Client: What stands out at this site is a lysine, the conserved one that protein kinases use to position ATP. The target is a non-specific serine/threonine protein kinase from Eupercaria, perhaps one domain of it, and the binder is a nanobody.
The kinase sequence is: MAVFKPENVEDFYEIGEVLGSGHFAQVRKVRERATGTYWAGKFLKIRKNTCSRLGLDRSRLEEEVDILHAIQHPNIITLKDVFESRAEVVLVLEL
The starting nanobody, which is the first template, is: QVQLVESGGGLVQAGDSLRVSCAGSGFTLSRYLMGWFRQAPGKEREFVASISIVGSTDYADSVRGRFTISRDNAESMMYLQMNSLKPEDTAVYYCAAERFFLLPILEEDLADYWGQGTQVTVSS

Co-folded model of the target and the binder:
Amino acid sequence: MAVFKPENVEDFYEIGEVLGSGHFAQVRKVRERATGTYWAGKFLKIRKNTCSRLGLDRSRLEEEVDILHAIQHPNIITLKDVFESRAEVVLVLEL
Amino acid sequence: QVQLVESGGGLVQAGDSLRVSCAGSGFTLSRYLMGWFRQAPGKEREFVASISIVGSTDYADSVRGRFTISRDNAESMMYLQMNSLKPEDTAVYYCAAERFFLLPILEEDLADYWGQGTQVTVSS
Repeated sequence: MAVFKPENVEDFYEIGEVLGSGHFAQVRKVRERATGTYWAGKFLKIRKNTCSRLGLDRSRLEEEVDILHAIQHPNIITLKDVFESRAEVVLVLEL
Repeated sequence: QVQLVESGGGLVQAGDSLRVSCAGSGFTLSRYLMGWFRQAPGKEREFVASISIVGSTDYADSVRGRFTISRDNAESMMYLQMNSLKPEDTAVYYCAAERFFLLPILEEDLADYWGQGTQVTVSS
């Protein structure tokens, strides 16, 4: 089971240029402070309840993250980190 | 250079089935959230179906239970099996790919690559 970290993503990653934006997500280039390595940070709006049309279902996201962590395959994109705040999840992904 | 090319469109009668295909080149398909959009004459392009990098699927309500999305990563192909076709399914069908999305919900504005589209026409 993957751990959604409650820490502030900005404490570990320098947030850089926007690579794309949608209704539920923004993708930015981020630099890991500890290593200088660049990643993609996907900032996702999370729905607070099932009646809202804003944001993504938190439980669906958790299922996808768990599946990705259970699969170890050279052709599957790396999920480096997952951070969660009240209404936002940040996925740190291979660039 | 990443390219997506649709094929398999055509004219069919209501109730028929049709499979459209999306061939990918210049990339490893398994690294992308893939999906289909469609655009009927005079309408906005709308989401049809998507399949995540882990194989999870999502469908528009109008096609759920009738359409099935699938992918063959070894052949760099994505498919949309369309059953029980209706005249309102008439549209140009586009395949699309997004690099940085885990969930099976493909946002039009975040899609990085698009195909040229294939016409599907369903006569009554």
How does the nanobody meet that lysine?

Consultant: The lysine is the kinase's K42. The nanobody's E98, in CDR3, forms a salt bridge with it, and the backbone of F100 hydrogen-bonds to it. Residues are numbered sequentially along each chain, not by an antibody scheme. Structures and outcomes here are all computed; no experiment has tested any of them.

Client: Start at the far end of CDR3. L110 packs against the kinase's G20, S21, G22 and A25. What does the mutation L110Y do?

Consultant: The candidate comes out behind in the prediction, so the template stays. Y110 gets no reliable placement. A likely reason is size: tyrosine is much bulkier than leucine, and it brings a polar hydroxyl to a surface of small residues.

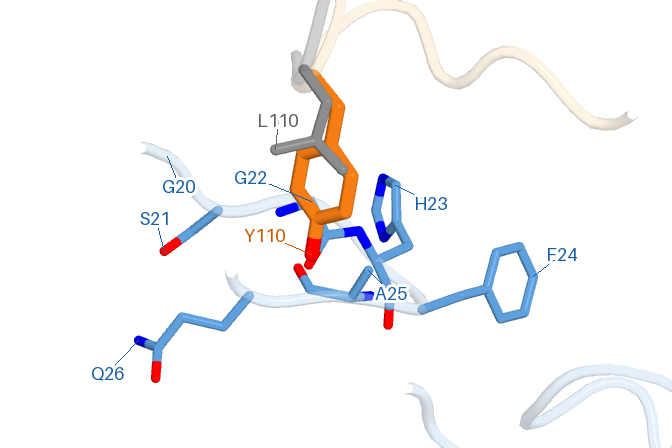
L110Y beside the kinase's G20, S21, G22 and A25, with the old side chain in gray, the new one in orange and the target in blue. Throughout, dashed lines are the polar contacts of just the one model drawn; the discussion ignores those that don't recur across predictions.

Client: And L110P, a smaller side chain in place of the same leucine and its contacts?

Consultant: Predicted affinity decreases here too, and the template is kept. P110 has no dependable position in the model. Proline offers less greasy surface than leucine and stiffens the backbone, either of which may matter.

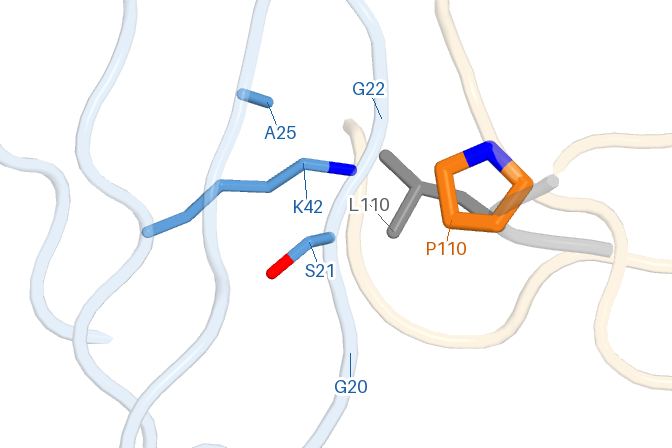
L110P near the kinase's G20, S21, G22 and A25.

Client: The next candidate pairs F100M with L110Y. F100 packs on the kinase's V27, A40 and L95 while its backbone hydrogen-bonds to K42; L110 sits on the glycine-rich stretch as before. How does the pair fare?

Consultant: It falls behind the template, which remains unchanged. Neither new side chain is placed with confidence. L110Y was already predicted to be unfavorable alone, so the share owed to F100M cannot be read from this pair.

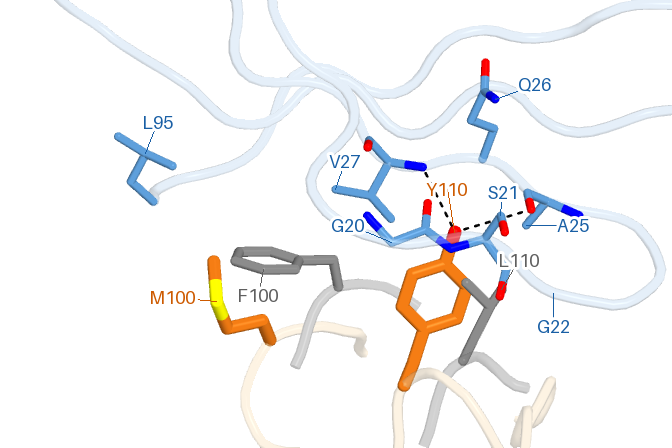
F100M and L110Y together, with the kinase's G20, S21, A25, V27 and L95.

Client: In CDR2, D58 makes a salt bridge with the kinase's R60. What if the mutation is D58E, which keeps the charge on a longer side chain?

Consultant: The two designs come out about level, and the template is not replaced. E58 keeps the salt bridge and also packs along R60, while T28 in CDR1 loses its contact with the kinase's N75. The preserved negative charge probably explains why so little changes.

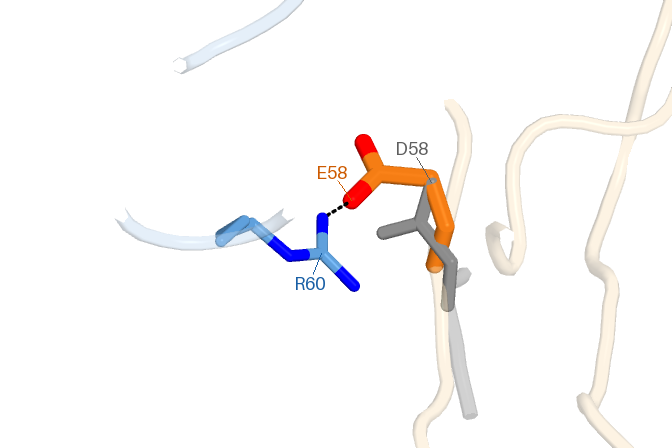
D58E facing the kinase's R60.

Client: Back to the lysine. E98 holds K42 through a salt bridge. What follows from E98K?

Consultant: This candidate is predicted to bind less well than the template, which stands. K98 has no trustworthy placement. The plausible cause is charge: a positive side chain replaces the negative one that paired with a positive lysine.

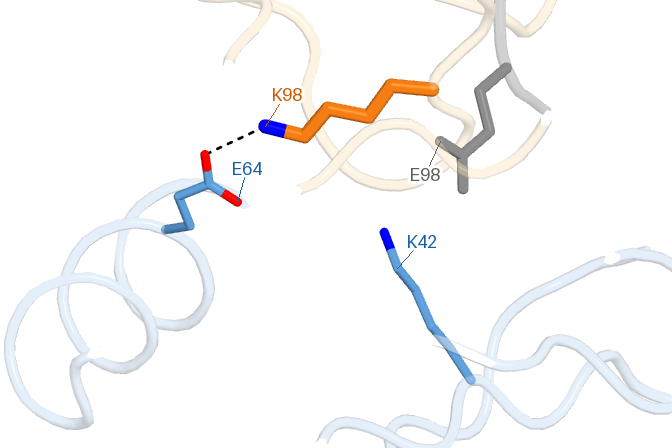
E98K near the kinase's K42 and E64.

Client: F100 on its own, then: F100N. The phenylalanine packs on V27, A40 and L95 of the kinase, with its backbone bonded to K42.

Consultant: Hardly any difference is predicted, and the template does not change. N100 gives up all those contacts and rests on the kinase's I77 instead. The contacts alone don't explain why so large a loss costs so little.

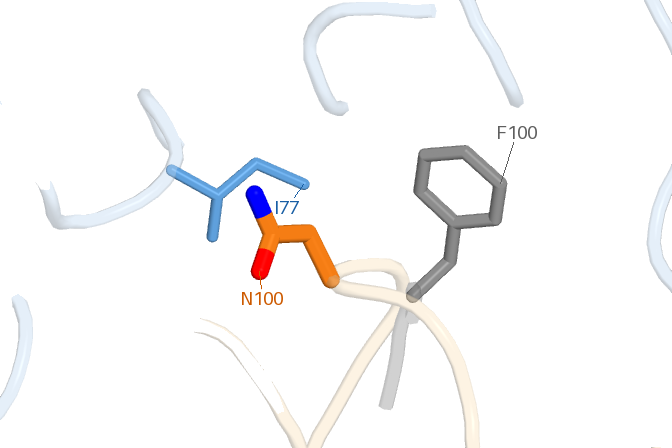
F100N beside the kinase's I77.

Client: Next door, F101 has no steady contact with the kinase. Does F101L alter anything?

Consultant: Not appreciably; the candidate ranks level with the template, and the mutation is not carried forward. L101 does gain packing on the kinase's K42. One hydrophobic residue has replaced another, which may be why the effect is small.

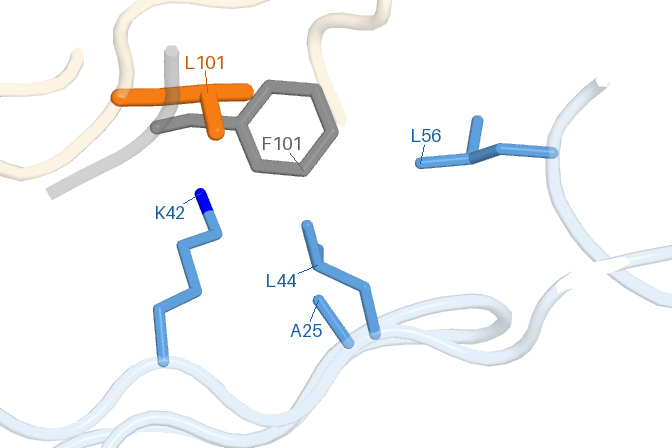
F101L with the kinase's K42, L44 and L56 nearby.

Client: L102 packs on the kinase's E64, V65, L68 and L91. The mutation L102G removes that side chain altogether. What happens?

Consultant: The candidate comes out ahead in the prediction and becomes the template. G102 itself makes no steady contact, but the nanobody's I53 now packs on the kinase's L68, and F101 on L93. Perhaps losing the bulky leucine gives these neighbors room, though the contacts don't prove it.

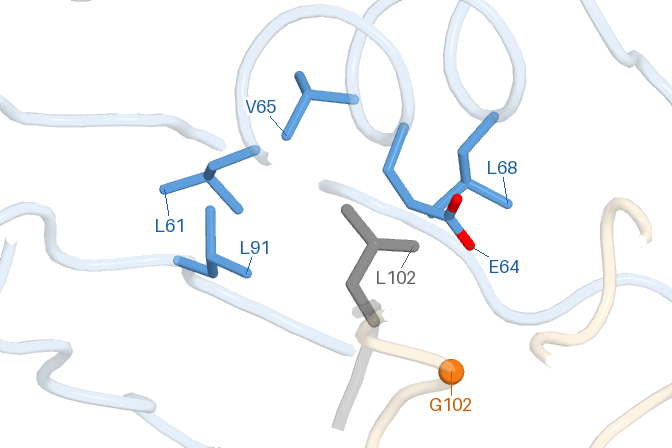
L102G by the kinase's E64, V65, L68 and L91.

Client: With G102 in place, consider R31S and E98M together. R31, in CDR1, packs on the kinase's N75 and forms a salt bridge with E94; E98 still pairs with K42.

Consultant: Predicted affinity decreases by a large margin, and the template holds. Neither S31 nor M98 has a confident position. Both replacements are uncharged, so two salt bridges are probably forfeited, but the pair cannot show which loss weighs more.

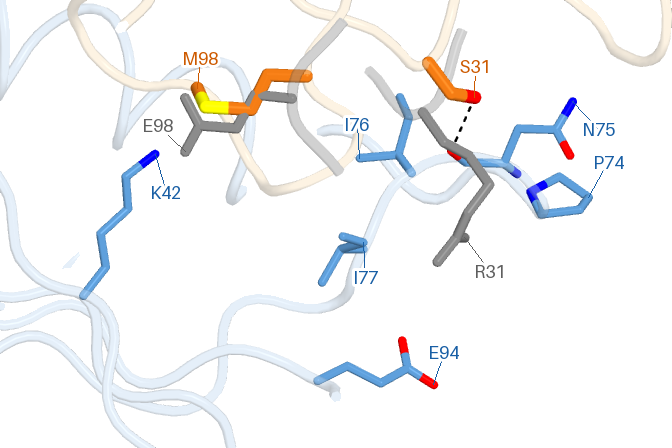
R31S and E98M, with the kinase's K42, N75 and E94.

Client: What about E98W by itself, exchanging the partner of K42 for a large aromatic?

Consultant: It trails the template in the prediction, so E98 is retained. The model does not settle on a position for W98. Tryptophan carries no charge to pair with the lysine, which is the simplest explanation.

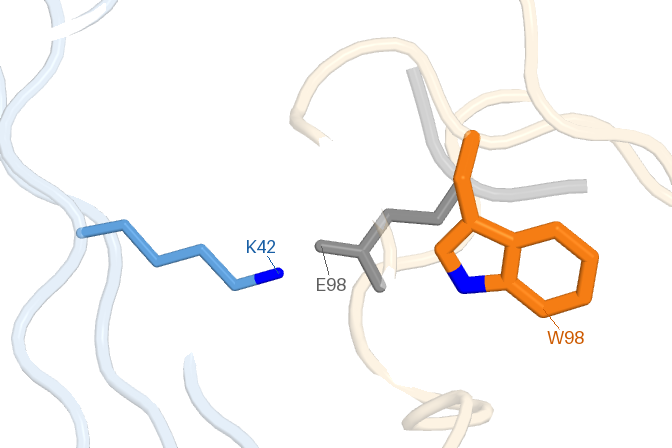
E98W next to the kinase's K42.

Client: E107 packs on the kinase's G22, H23 and F24, and its side chain hydrogen-bonds to the backbone of H23, F24 and A25. Can it be shortened, as E107D?

Consultant: The prediction puts the candidate on a par with the template, which is left as it is. D107 keeps the packing and the hydrogen bonds to H23 and F24, but not the one to A25; L110 adds a contact with the kinase's V27. Aspartate has the same charge, so most of the interaction can persist.

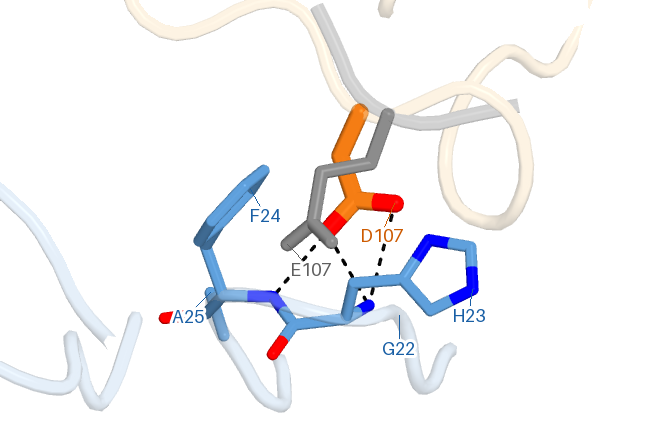
E107D at the kinase's G22, H23, F24 and A25.

Client: V54 in CDR2 packs on the kinase's I67 and L68. What does V54E do there?

Consultant: It comes out behind, and the template is unchanged. E54 is not placed reliably. A charged side chain is poorly suited to two greasy residues, which likely accounts for the drop.

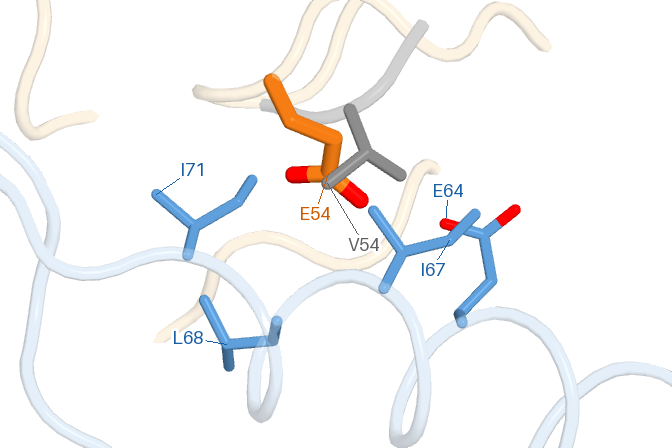
V54E near the kinase's I67, L68 and I71.

Client: And V54F, at the same valine over I67 and L68?

Consultant: Predicted affinity increases, and this candidate is the new template. F54 keeps both contacts and reaches the kinase's I71 as well. There are costs: I53 leaves L68, D58 loses its salt bridge with R60, and the hydrogen bond from S56 moves from E64 to R60. The larger hydrophobic surface is the likely benefit.

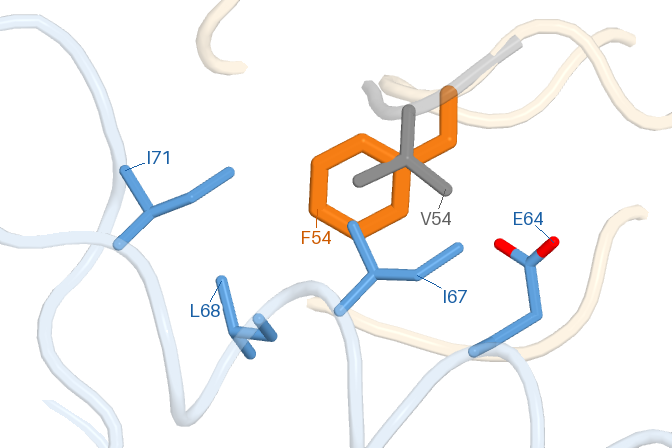
V54F over the kinase's I67, L68 and I71.

Client: Now two mutations at once, L29F and F101P. L29, in CDR1, has no steady contact. F101 currently packs on the kinase's E64, V65, L68, L91 and L93, and its backbone hydrogen-bonds to K42.

Consultant: The pair moves ahead of the template and replaces it. F29 still makes no steady contact, and P101 touches only the kinase's I77. Elsewhere, S30 hydrogen-bonds to the backbone of N75 and F54 also reaches I76. The gain can't be assigned to either mutation, and the contacts lost at 101 leave it only partly explained.

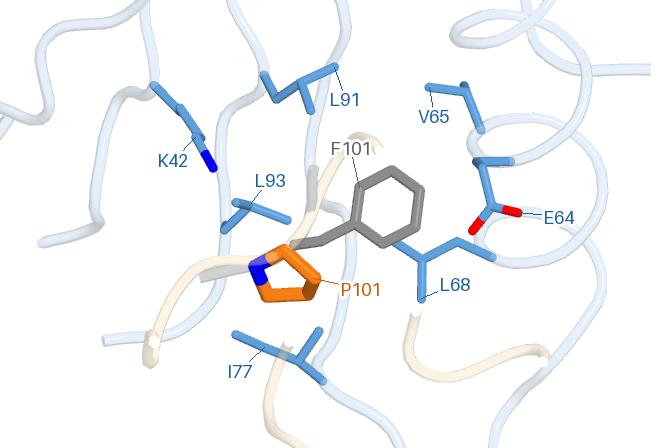
F101P, with the kinase's K42, E64, L68, I77 and L91.

Client: P101 now rests on the kinase's I77. What if it becomes P101E?

Consultant: The candidate lands far behind in the prediction, and P101 stays. E101 sits close to the kinase's E64, and two negative charges should repel. D58 does pair with the kinase's R53, but the nanobody's own R64 also comes near that arginine, like charge facing like.

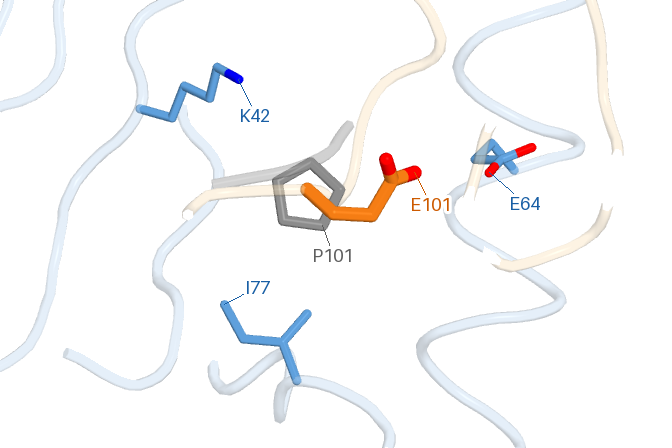
P101E with the kinase's K42, E64 and I77.

Client: R31 on its own: R31M. In the current template the arginine packs on the kinase's N75 and I77, hydrogen-bonds to the backbone of P74 and forms a salt bridge with E94.

Consultant: A large decrease in predicted affinity follows, and the template keeps its arginine. M31 still packs on N75 and touches I76, but the salt bridge and hydrogen bond are gone. Methionine has no charge to offer E94, the probable reason.

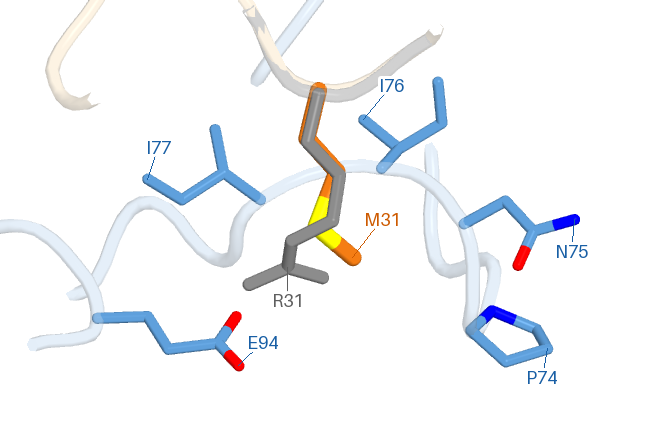
R31M around the kinase's P74, N75, I76 and E94.

Client: L103 packs on the kinase's L56, R60 and L61. What does L103T do?

Consultant: It surpasses the template in the prediction and is adopted. T103 keeps L56 and swaps R60 and L61 for K42 and L44, while F54 gains E64 and F100 gains L19. The contacts show a rearrangement but no clear single cause.

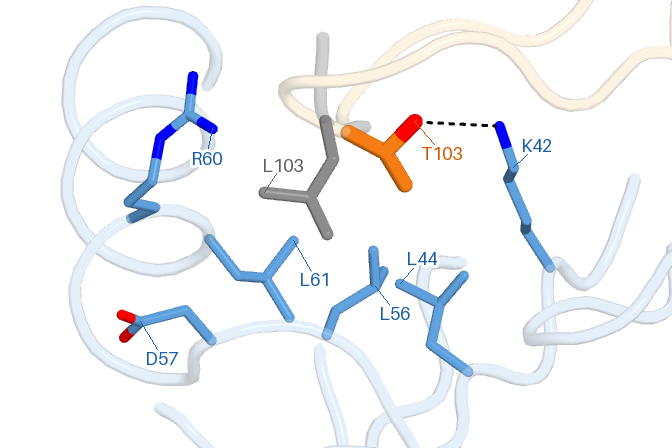
L103T among the kinase's K42, L44, L56, R60 and L61.

Client: Where does that leave the design?

Consultant: This last template is the overall best, predicted to be far better than the start. It carries L29F, V54F, F101P, L102G and L103T.
The final nanobody is: QVQLVESGGGLVQAGDSLRVSCAGSGFTFSRYLMGWFRQAPGKEREFVASISIFGSTDYADSVRGRFTISRDNAESMMYLQMNSLKPEDTAVYYCAAERFPGTPILEEDLADYWGQGTQVTVSS

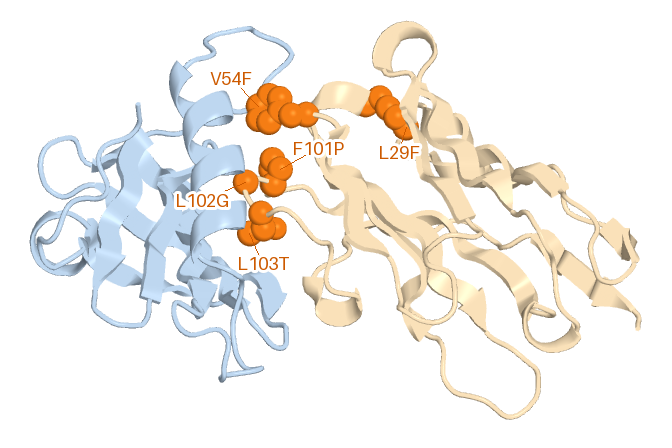
The whole final complex, with the kinase in pale blue, the nanobody in pale orange and the changed side chains as orange spheres.

Client: So what does this kinase want from a binder?

Consultant: The predictions favor charges that match. Position 98 needs a negative side chain for K42; lysine and tryptophan both fall behind there. Position 31 needs a positive one for E94, since methionine costs a great deal. At 58 and 107, facing R60 and the H23–F24 backbone, either acid serves about equally well.

Position 54 wants a large hydrophobic side chain over I67, L68 and I71, and glutamate should be avoided. Position 110 favors leucine against G20, S21 and A25, over both tyrosine and proline. In the middle of CDR3, more bulk is not better: glycine at 102 and threonine at 103 are each predicted to help. Position 101 should not carry a negative charge near E64; proline does well there, but it arrived with L29F, so its own merit is unproven. Position 100 looks tolerant, as asparagine matches phenylalanine in the starting design.